Designing a helical minibinder against a Myxococcota glyoxalase-like protein

The surface covered by this binder lay on a glyoxalase-like domain-containing protein from Myxococcota. It ran from a helical stretch bearing leucines, a glutamate and a tryptophan, across a Pro-Gly-Pro loop and neighboring strands, to a loop near the C-terminus. The binder was a 72-residue miniprotein that met it with two helices. All structures and binding outcomes described here came from computation, and none was measured.

Target sequence: MQHSVELVMMQAREVAPTAAFYVEALGFEHLGGDADGATLQRGSLQLVIQRDPEFTPASGPRVHVPVELPTLESVWEHDRASNPDLPGPQLAAGGIFEYLTRDPAGNVVRLKAPIPTSAPPTPR

Starting binder: SSEEIAIIIRLLKYLLKYLAREIEKLEKYQKENGPDDDAEEELKELKEQYKTAQELLKEIERKRKEEEEEEQ

Predicted structure:
Amino acid sequence: MQHSVELVMMQAREVAPTAAFYVEALGFEHLGGDADGATLQRGSLQLVIQRDPEFTPASGPRVHVPVELPTLESVWEHDRASNPDLPGPQLAAGGIFEYLTRDPAGNVVRLKAPIPTSAPPTPR
Amino acid sequence: SSEEIAIIIRLLKYLLKYLAREIEKLEKYQKENGPDDDAEEELKELKEQYKTAQELLKEIERKRKEEEEEEQ
């Protein structure tokens, strides 16, 4: 199978706490870096975080991350601790839960978790 | 897995409560302020989302119950 990596460039005023979010909450692997930049990978998605002391995050999603349902729920529950009025995960077309969160730099992250809607036939 | 099914049920129930509250707020707004085209479009979207989530919840709970009965 051909290996294909989607590369996402992103910025942060502080690289380390931003990278830690992706590693610790979303299960990315830290490939390398320093205070000025980090490279992370999860499956076919690679993130490059570059330090920018004047960074201001955009309002729309910067990255879309496929996750498992427990991860999506865990991120939402953590966010609720600080903001109990959050609307929570939304149901999207194709049986997918989506949740918009922000990394520590303020970048918008769209989490996507498919819902298993069919079970294998049960033999009788 | 049973953990994932429990998560889905929790998320759908929370979503249904949230959507019902948003629909109620917007219907109250229109009652107090008269018809509003943007509010009407948002209501349509919220009600469609509510129906979709409600149908999915019913199907998941029905399948879970059927599987539990088959395992007895």

In the starting model, the binder's first helix made most of the interface. Its Ile7 lay against target Leu69, Pro70 and Glu73, its Ile8 against target Leu69, Ile115 and Pro116, and its Arg10 formed a salt bridge with target Glu73. Binder Leu11, Leu12, Tyr14 and Tyr18 together covered target Trp76, Pro87, Pro89 and Phe97, while Leu56 of the second helix reached target Leu91. A script chose the swaps, all in the binder, and each mutant was compared with the parent sequence, meaning the best design up to that point.

L15F+Y18V+I60Q was predicted to be beneficial. Binder Leu15 had only grazed target Pro89, Gln90 and Leu91, whereas phenylalanine settled against Gln90 and Leu91, plausibly because its broad ring covered that strand better. Binder Val18 gave up the tyrosine's contact with target Pro87, and binder Gln60 brushed target Ile115. The hydrogen bond from binder Tyr14 moved from the backbone of target Leu86 to that of Gly88. No swap was tested alone, and all three entered the parent sequence.

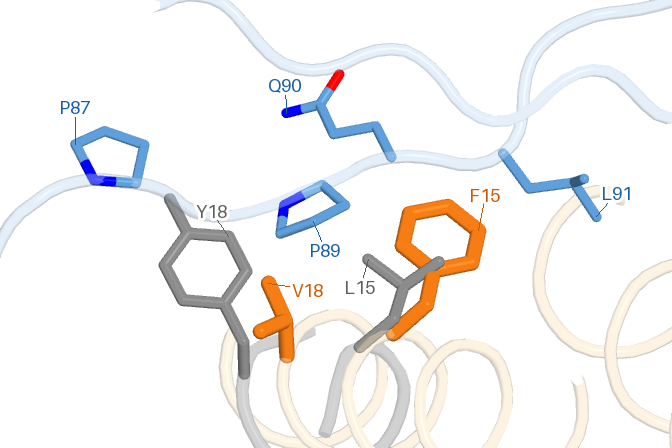
L15F and Y18V beside target Pro87, Gln90 and Leu91, with old side chains gray, new ones orange and target residues blue. The close-ups each come from a single predicted structure, whose polar contacts are dashed; only those that persist from model to model count as bonds in the text.

I7E+L11M+Q49Y+L56D was strongly disfavored by the calculation, which found no reliable bound arrangement. Binder Ile7 had rested on target Leu69, Pro70 and Glu73, and binder Leu56 on target Leu91 and Ile115. Carboxylates are costly to bury against such largely nonpolar patches, and one at position 7 may also have been repelled by target Glu73. The parent sequence was kept.

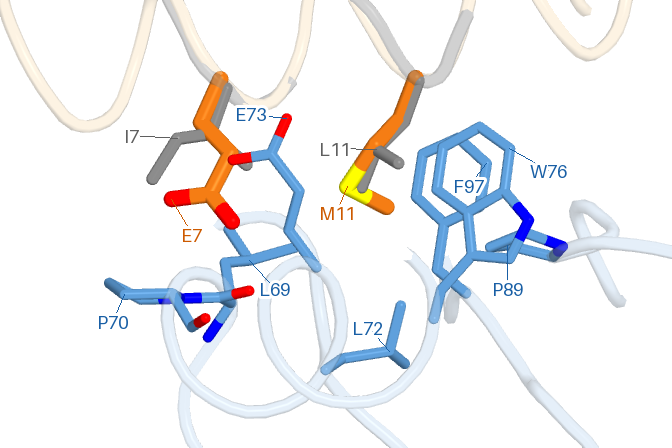
L11M and I7E laid onto the parent's pose, near target Leu69, Glu73, Trp76 and Phe97.

For L11F+Y14F+F15R, the predicted effect was strongly negative. Binder Phe11 kept the leucine's partners and added target Leu69, Leu72 and Glu73, so a wider footprint did not guarantee improvement. Binder Phe14 lacked the hydroxyl that had bonded to the backbone of target Gly88. Binder Arg15 hydrogen-bonded to target Gln90 but left Leu91, and trading that hydrophobic contact for a charged group was a plausible cost.

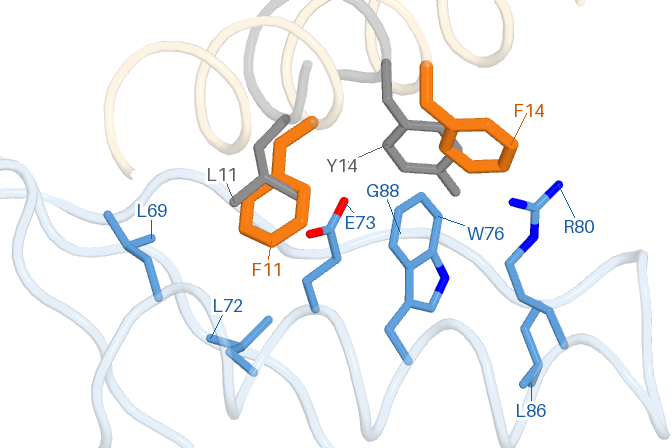
L11F and Y14F with target Leu69, Leu72, Trp76 and Gly88.

Y14N+L56V+K63A was predicted to be neutral and was not adopted. Binder Asn14 still leaned on target Trp76, and its short amide bonded to the backbone of target Pro87 in place of Gly88. Binder Val18 also came onto that proline. These contacts may have offset the retreat of the second helix, where Val56 kept target Leu91 but no longer reached Ile115.

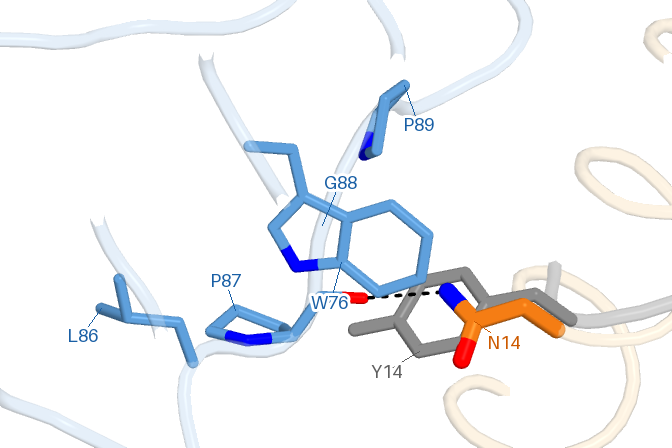
Y14N beside target Trp76 and the loop from Leu86 to Pro89.

The calculation was likewise indifferent to Y14N+L26N+Q60M. Binder Asn14 and Val18 again engaged target Pro87, which suggested that a small polar residue could stand in for tyrosine at this loop. Binder position 26 stayed off the interface, and Met60 lost only the glutamine's faint contact with target Ile115. The parent sequence did not change.

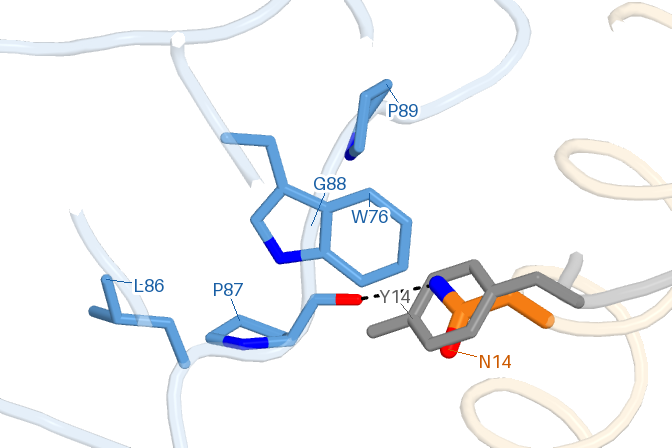
Y14N with target Trp76, Pro87 and Gly88.

I7V+R10A+Y14L+F15T was predicted to destabilize the complex severely. The binder could not be placed with confidence, so only the old contacts offered clues. Alanine could not replace the salt bridge to target Glu73, leucine had no side-chain donor for target Gly88, and valine and threonine offered less surface to target Leu69 and Leu91, respectively. Any of these could have contributed.

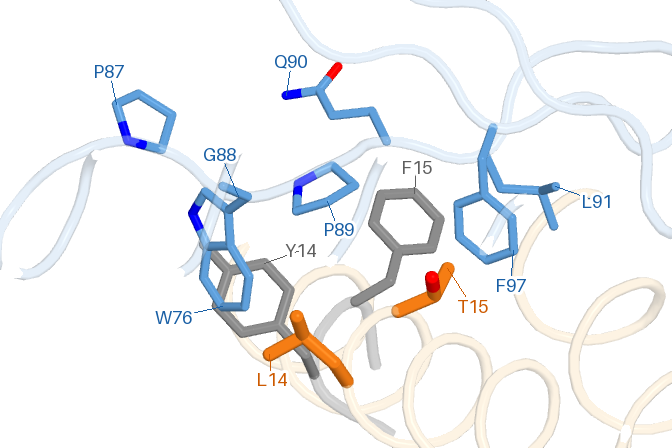
Y14L and F15T near target Trp76, Gly88, Gln90 and Leu91.

The mutant I8T+R10I+L12E+L56V was predicted to diminish binding sharply, again without a trustworthy structure. Binder Ile8 had covered target Leu69 and Ile115, and binder Leu12 had met target Phe97. A hydroxyl and a carboxylate probably suited these greasy partners poorly, while isoleucine at position 10 had no charge to pair with target Glu73.

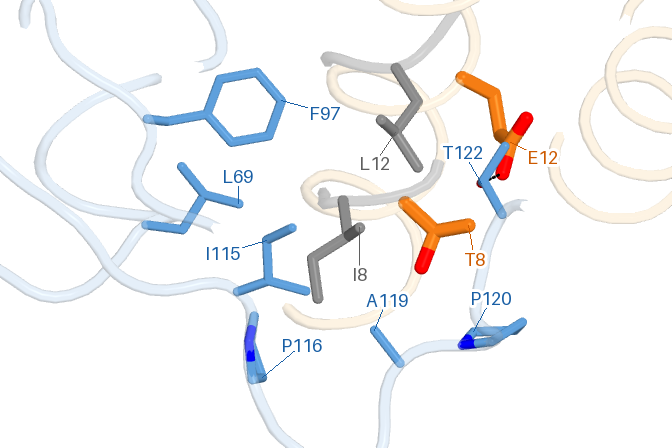
I8T and L12E near target Leu69, Phe97 and Ile115.

E4L+Y14N+A39V+L56V was predicted to boost binding. Binder Glu4 had sat close to the like charge of target Glu68, and leucine removed that pairing while nestling against target Leu69 and Pro116. Binder Asn14 and Val18 engaged target Pro87 as before, binder Val56 only skimmed target Leu91 and Ile115, and binder Val39 was away from the interface. Because Y14N and L56V had already appeared together in a neutral mutant, E4L was the likeliest contributor, although it was not isolated. All four swaps passed into the new parent sequence.

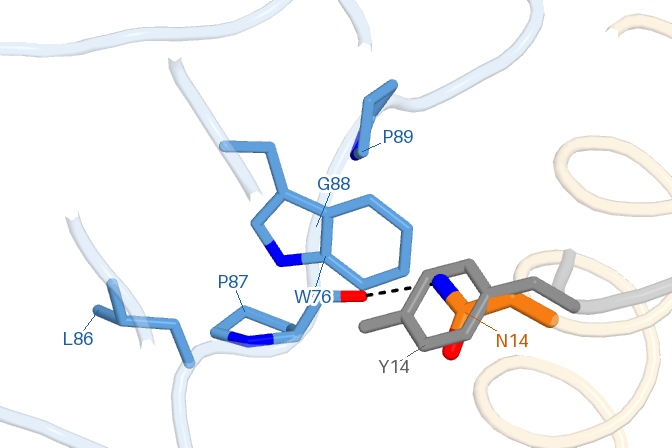
Y14N next to target Trp76, Pro87 and Pro89.

I8L+R10E+L11Y+E59Q was predicted to be highly deleterious, and no dependable pose emerged. Reversing the charge at binder position 10 would have set an acid opposite target Glu73. Tyrosine at position 11 would have brought a hydroxyl among target Trp76, Pro89 and Phe97, where it might have lacked a partner. Binder Glu59 had made no lasting contact to lose.

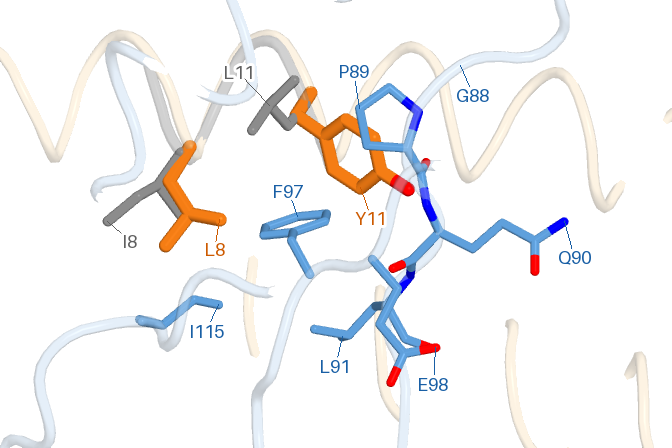
L11Y and I8L laid onto the parent's pose, near target Pro89, Phe97 and Ile115.

With L4E+L11F+V18W+K63A, predicted binding was essentially unchanged, so the parent sequence stood. Binder Phe11 extended to target Leu69 and Leu72, and binder Trp18 spanned target Pro87 and Gln90. Against that, binder Glu4 kept target Leu69 but lost Pro116, and binder Asn14 lost its hydrogen bond. Gains and losses may have cancelled, and leucine at position 4 was evidently dispensable in this setting.

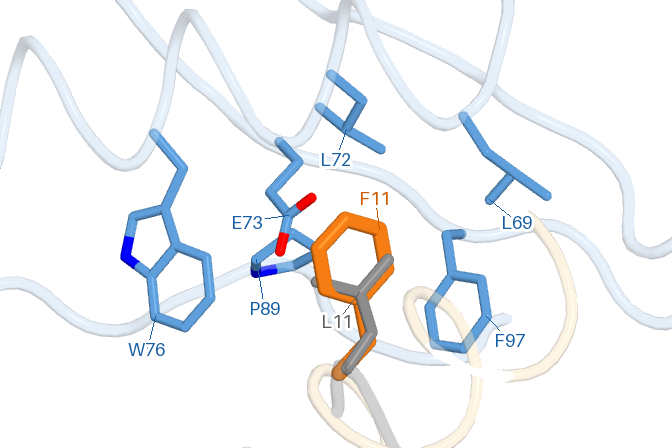
L11F among target Leu69, Leu72, Trp76 and Phe97.

The calculation heavily disfavored R10V+Q49F+K63R. Binder Val10 lost the salt bridge to target Glu73 and merely brushed Trp76, while binder Ile7 slipped off target Leu69. On the second helix, Phe49 found no stable partner and Arg63 lay against target Ser118. Since those two positions had been peripheral, the missing salt bridge was the most plausible cause.

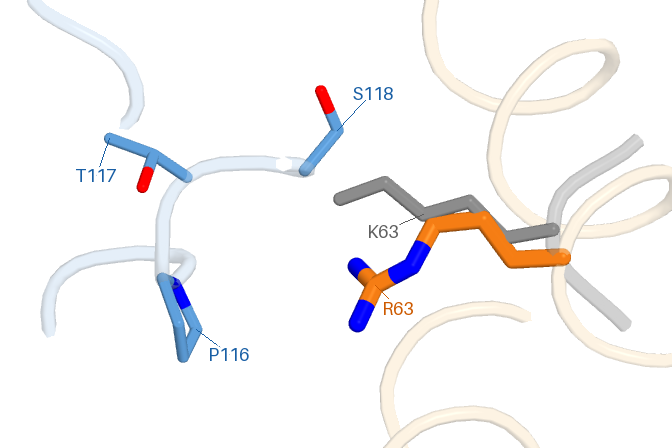
K63R beside target Pro116, Thr117 and Ser118.

L4M+L12F+F15L+V56A had a large negative predicted effect. Binder Met4 added target Pro70, and binder Phe12 added target Leu91 and Ile115, but binder Leu15 lost target Gln90 and binder Ala56 left the interface. The result fitted a preference for an aromatic ring at position 15, though the contacts alone did not explain so large a drop.

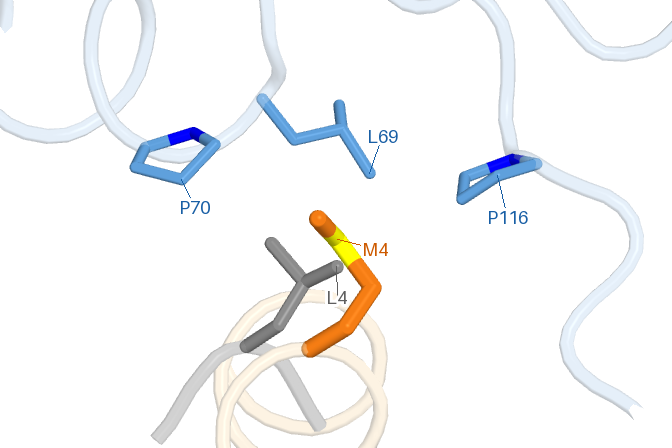
L4M with target Leu69, Pro70 and Pro116.

N14I+F15E+V18I+A53M was predicted to destabilize the complex greatly, leaving its geometry uncertain. Isoleucine at binder position 14 could not reproduce the side-chain hydrogen bond to target Pro87. Glutamate at position 15 put a charge where a ring had covered target Gln90 and Leu91, probably a poor exchange on that strand.

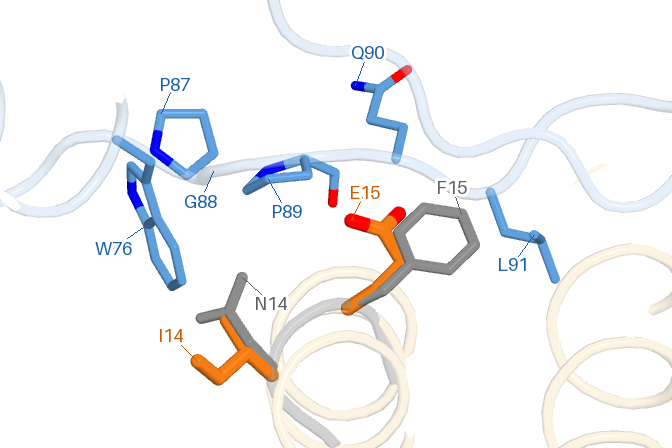
F15E and N14I laid onto the parent's pose, near target Trp76, Pro87, Gln90 and Leu91.

L11F+F15Y+K63A came out neutral in the prediction and was not carried forward. Binder Tyr15 held target Gln90 and Leu91 as phenylalanine had, suggesting that the ring was the useful feature. Binder Phe11 again reached target Leu69 and Leu72, and binder Arg10 gained a salt bridge to target Glu77, with no net benefit. This tolerance of Phe11 pointed to the other swaps as the likely trouble in L11F+Y14F+F15R.

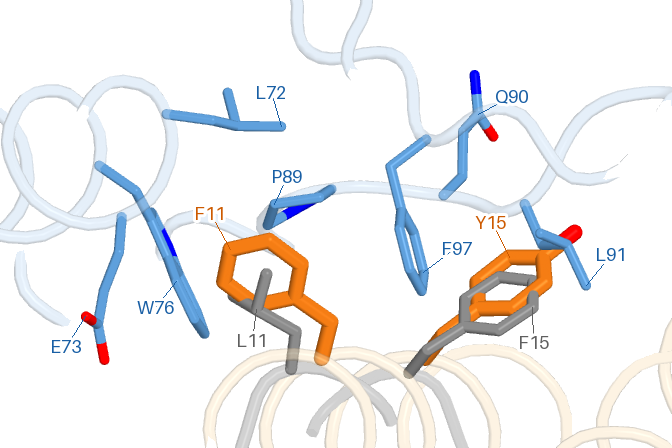
L11F and F15Y with target Trp76, Gln90, Leu91 and Phe97.

I7M+N14Y+E59D was predicted to diminish binding. Binder Met7 kept the isoleucine's partners, although a flexible chain may cost more to hold in place. Binder Tyr14 bonded to the backbone of target Leu86 instead of Pro87, and binder Val18 lost its contact with that proline. Position 59 stayed clear of the target. As tyrosine and asparagine had looked interchangeable earlier, the cause remained unclear.

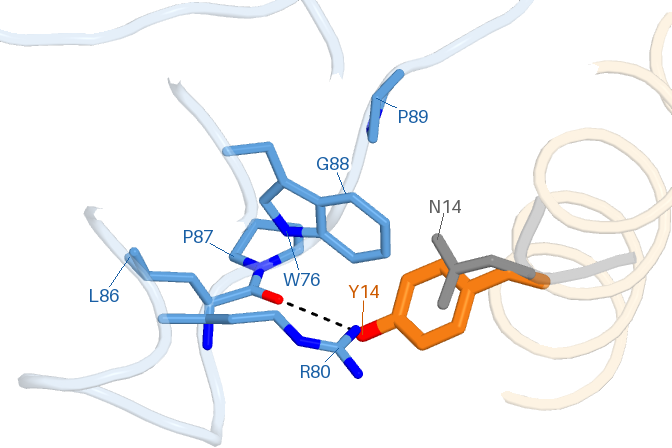
N14Y beside target Trp76, Leu86, Pro87 and Gly88.

For I7N+N14W+Q60W, the prediction was strongly deleterious, with no convincing placement of the binder. Asparagine at position 7 would have offered a polar amide to target Leu69 and Pro70. The tryptophans may also have been too bulky, one beside target Trp76 and Pro87 and the other near target Ile115.

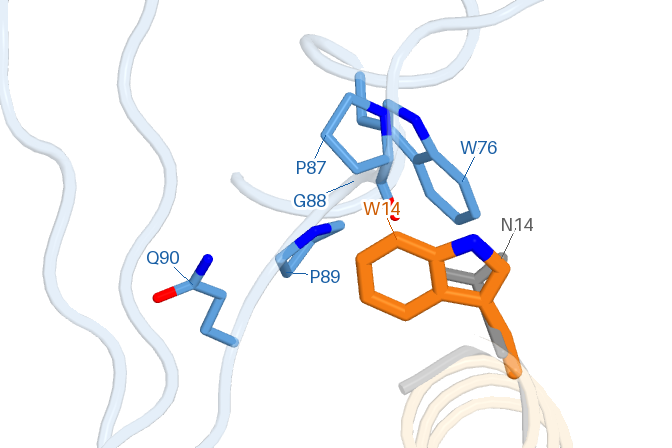
N14W laid onto the parent's pose, near target Trp76, Pro87 and Pro89.

R10Y+N14Y+F15Q+K63S was disfavored by the calculation. Binder Tyr10 exchanged the salt bridge with target Glu73 for contact with Trp76 and hydrogen bonds to Glu77 and Arg80. Binder Gln15 stayed on target Gln90 and Leu91 and bonded to the latter's backbone, while binder Tyr14 bonded to the backbone of target Leu86. These substitutes may explain why the loss was smaller than in other mutants lacking binder Arg10.

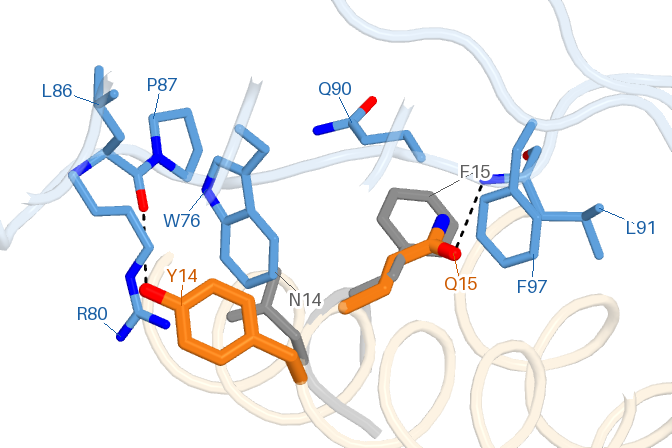
N14Y and F15Q with target Trp76, Leu86, Gln90 and Leu91.

The predicted effect of A53D+E59R+K63E was negative. All three swaps lay on the binder's second helix, where Asp53 formed a salt bridge with target Arg124, Arg59 grazed target Pro120, and Glu63 grazed target Ser118 and Ala119. The contacts did not account for the decline, though an ion pair with a potentially mobile chain end may be worth little.

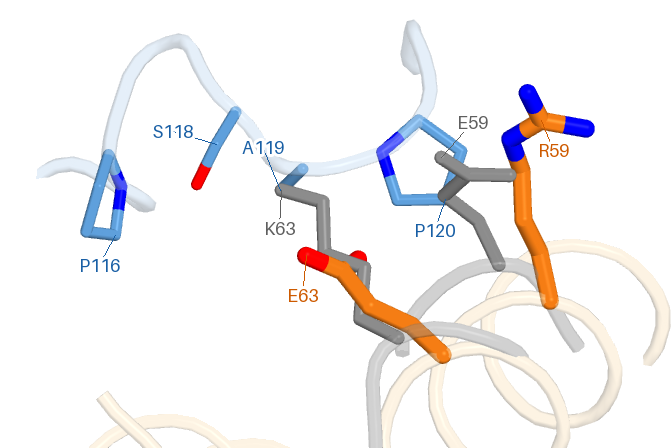
E59R and K63E near target Ser118, Ala119 and Pro120.

L11F+V18Y+A53E+V56A was predicted to be neutral. Binder Phe11 made its familiar wider contacts, and binder Tyr18 stayed on target Pro87. Binder Glu53 lay against target Leu91 and bonded to its backbone, but binder Phe15 lost that same leucine, so one contact may simply have replaced another. The parent sequence was retained.

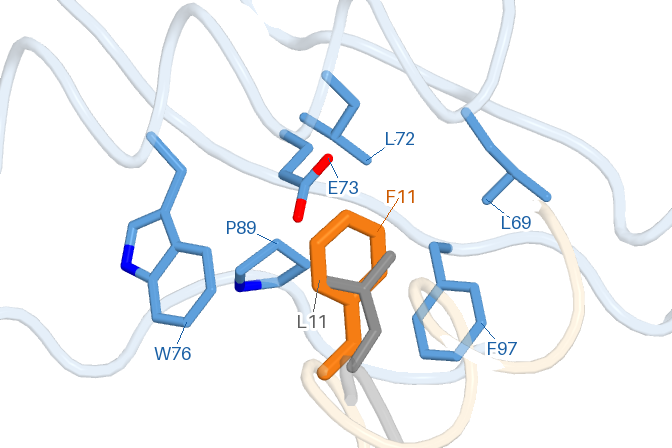
L11F surrounded by target Leu72, Glu73, Trp76, Pro89 and Phe97.

The best design overall therefore carried E4L+Y14N+L15F+Y18V+A39V+L56V+I60Q. It was predicted to bind far better than the starting design, and its interface was modelled with confidence.

Final binder: SSELIAIIIRLLKNFLKVLAREIEKLEKYQKENGPDDDVEEELKELKEQYKTAQEVLKEQERKRKEEEEEEQ

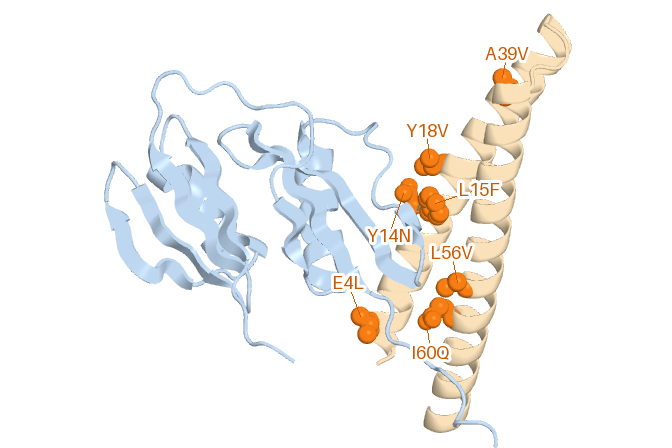
The whole final complex, with the target pale blue, the binder pale orange and side chains that differ from the start as orange spheres.

Because swaps always came in groups, the preferences at single positions were inferences. The predictions favored an interface carried by the binder's first helix, with aliphatic residues at positions 4, 7 and 8 around target Leu69, and leucine at 12 against target Phe97. Position 11 accepted leucine or phenylalanine among target Trp76, Pro89 and Phe97. The most consistent preferences were arginine at 10, paired with target Glu73, and phenylalanine or tyrosine at 15, over target Gln90 and Leu91. Position 14 suited a residue able to touch target Trp76 and hydrogen-bond to the nearby loop backbone, as asparagine did, while position 18 tolerated valine or an aromatic ring at target Pro87.

The calculations disfavored mutants that put polar or acidic residues at binder positions 7, 8 or 12, removed the arginine at 10, or gave up the ring at 15. New contacts from the second helix to the target's C-terminal tail brought no evident predicted gain.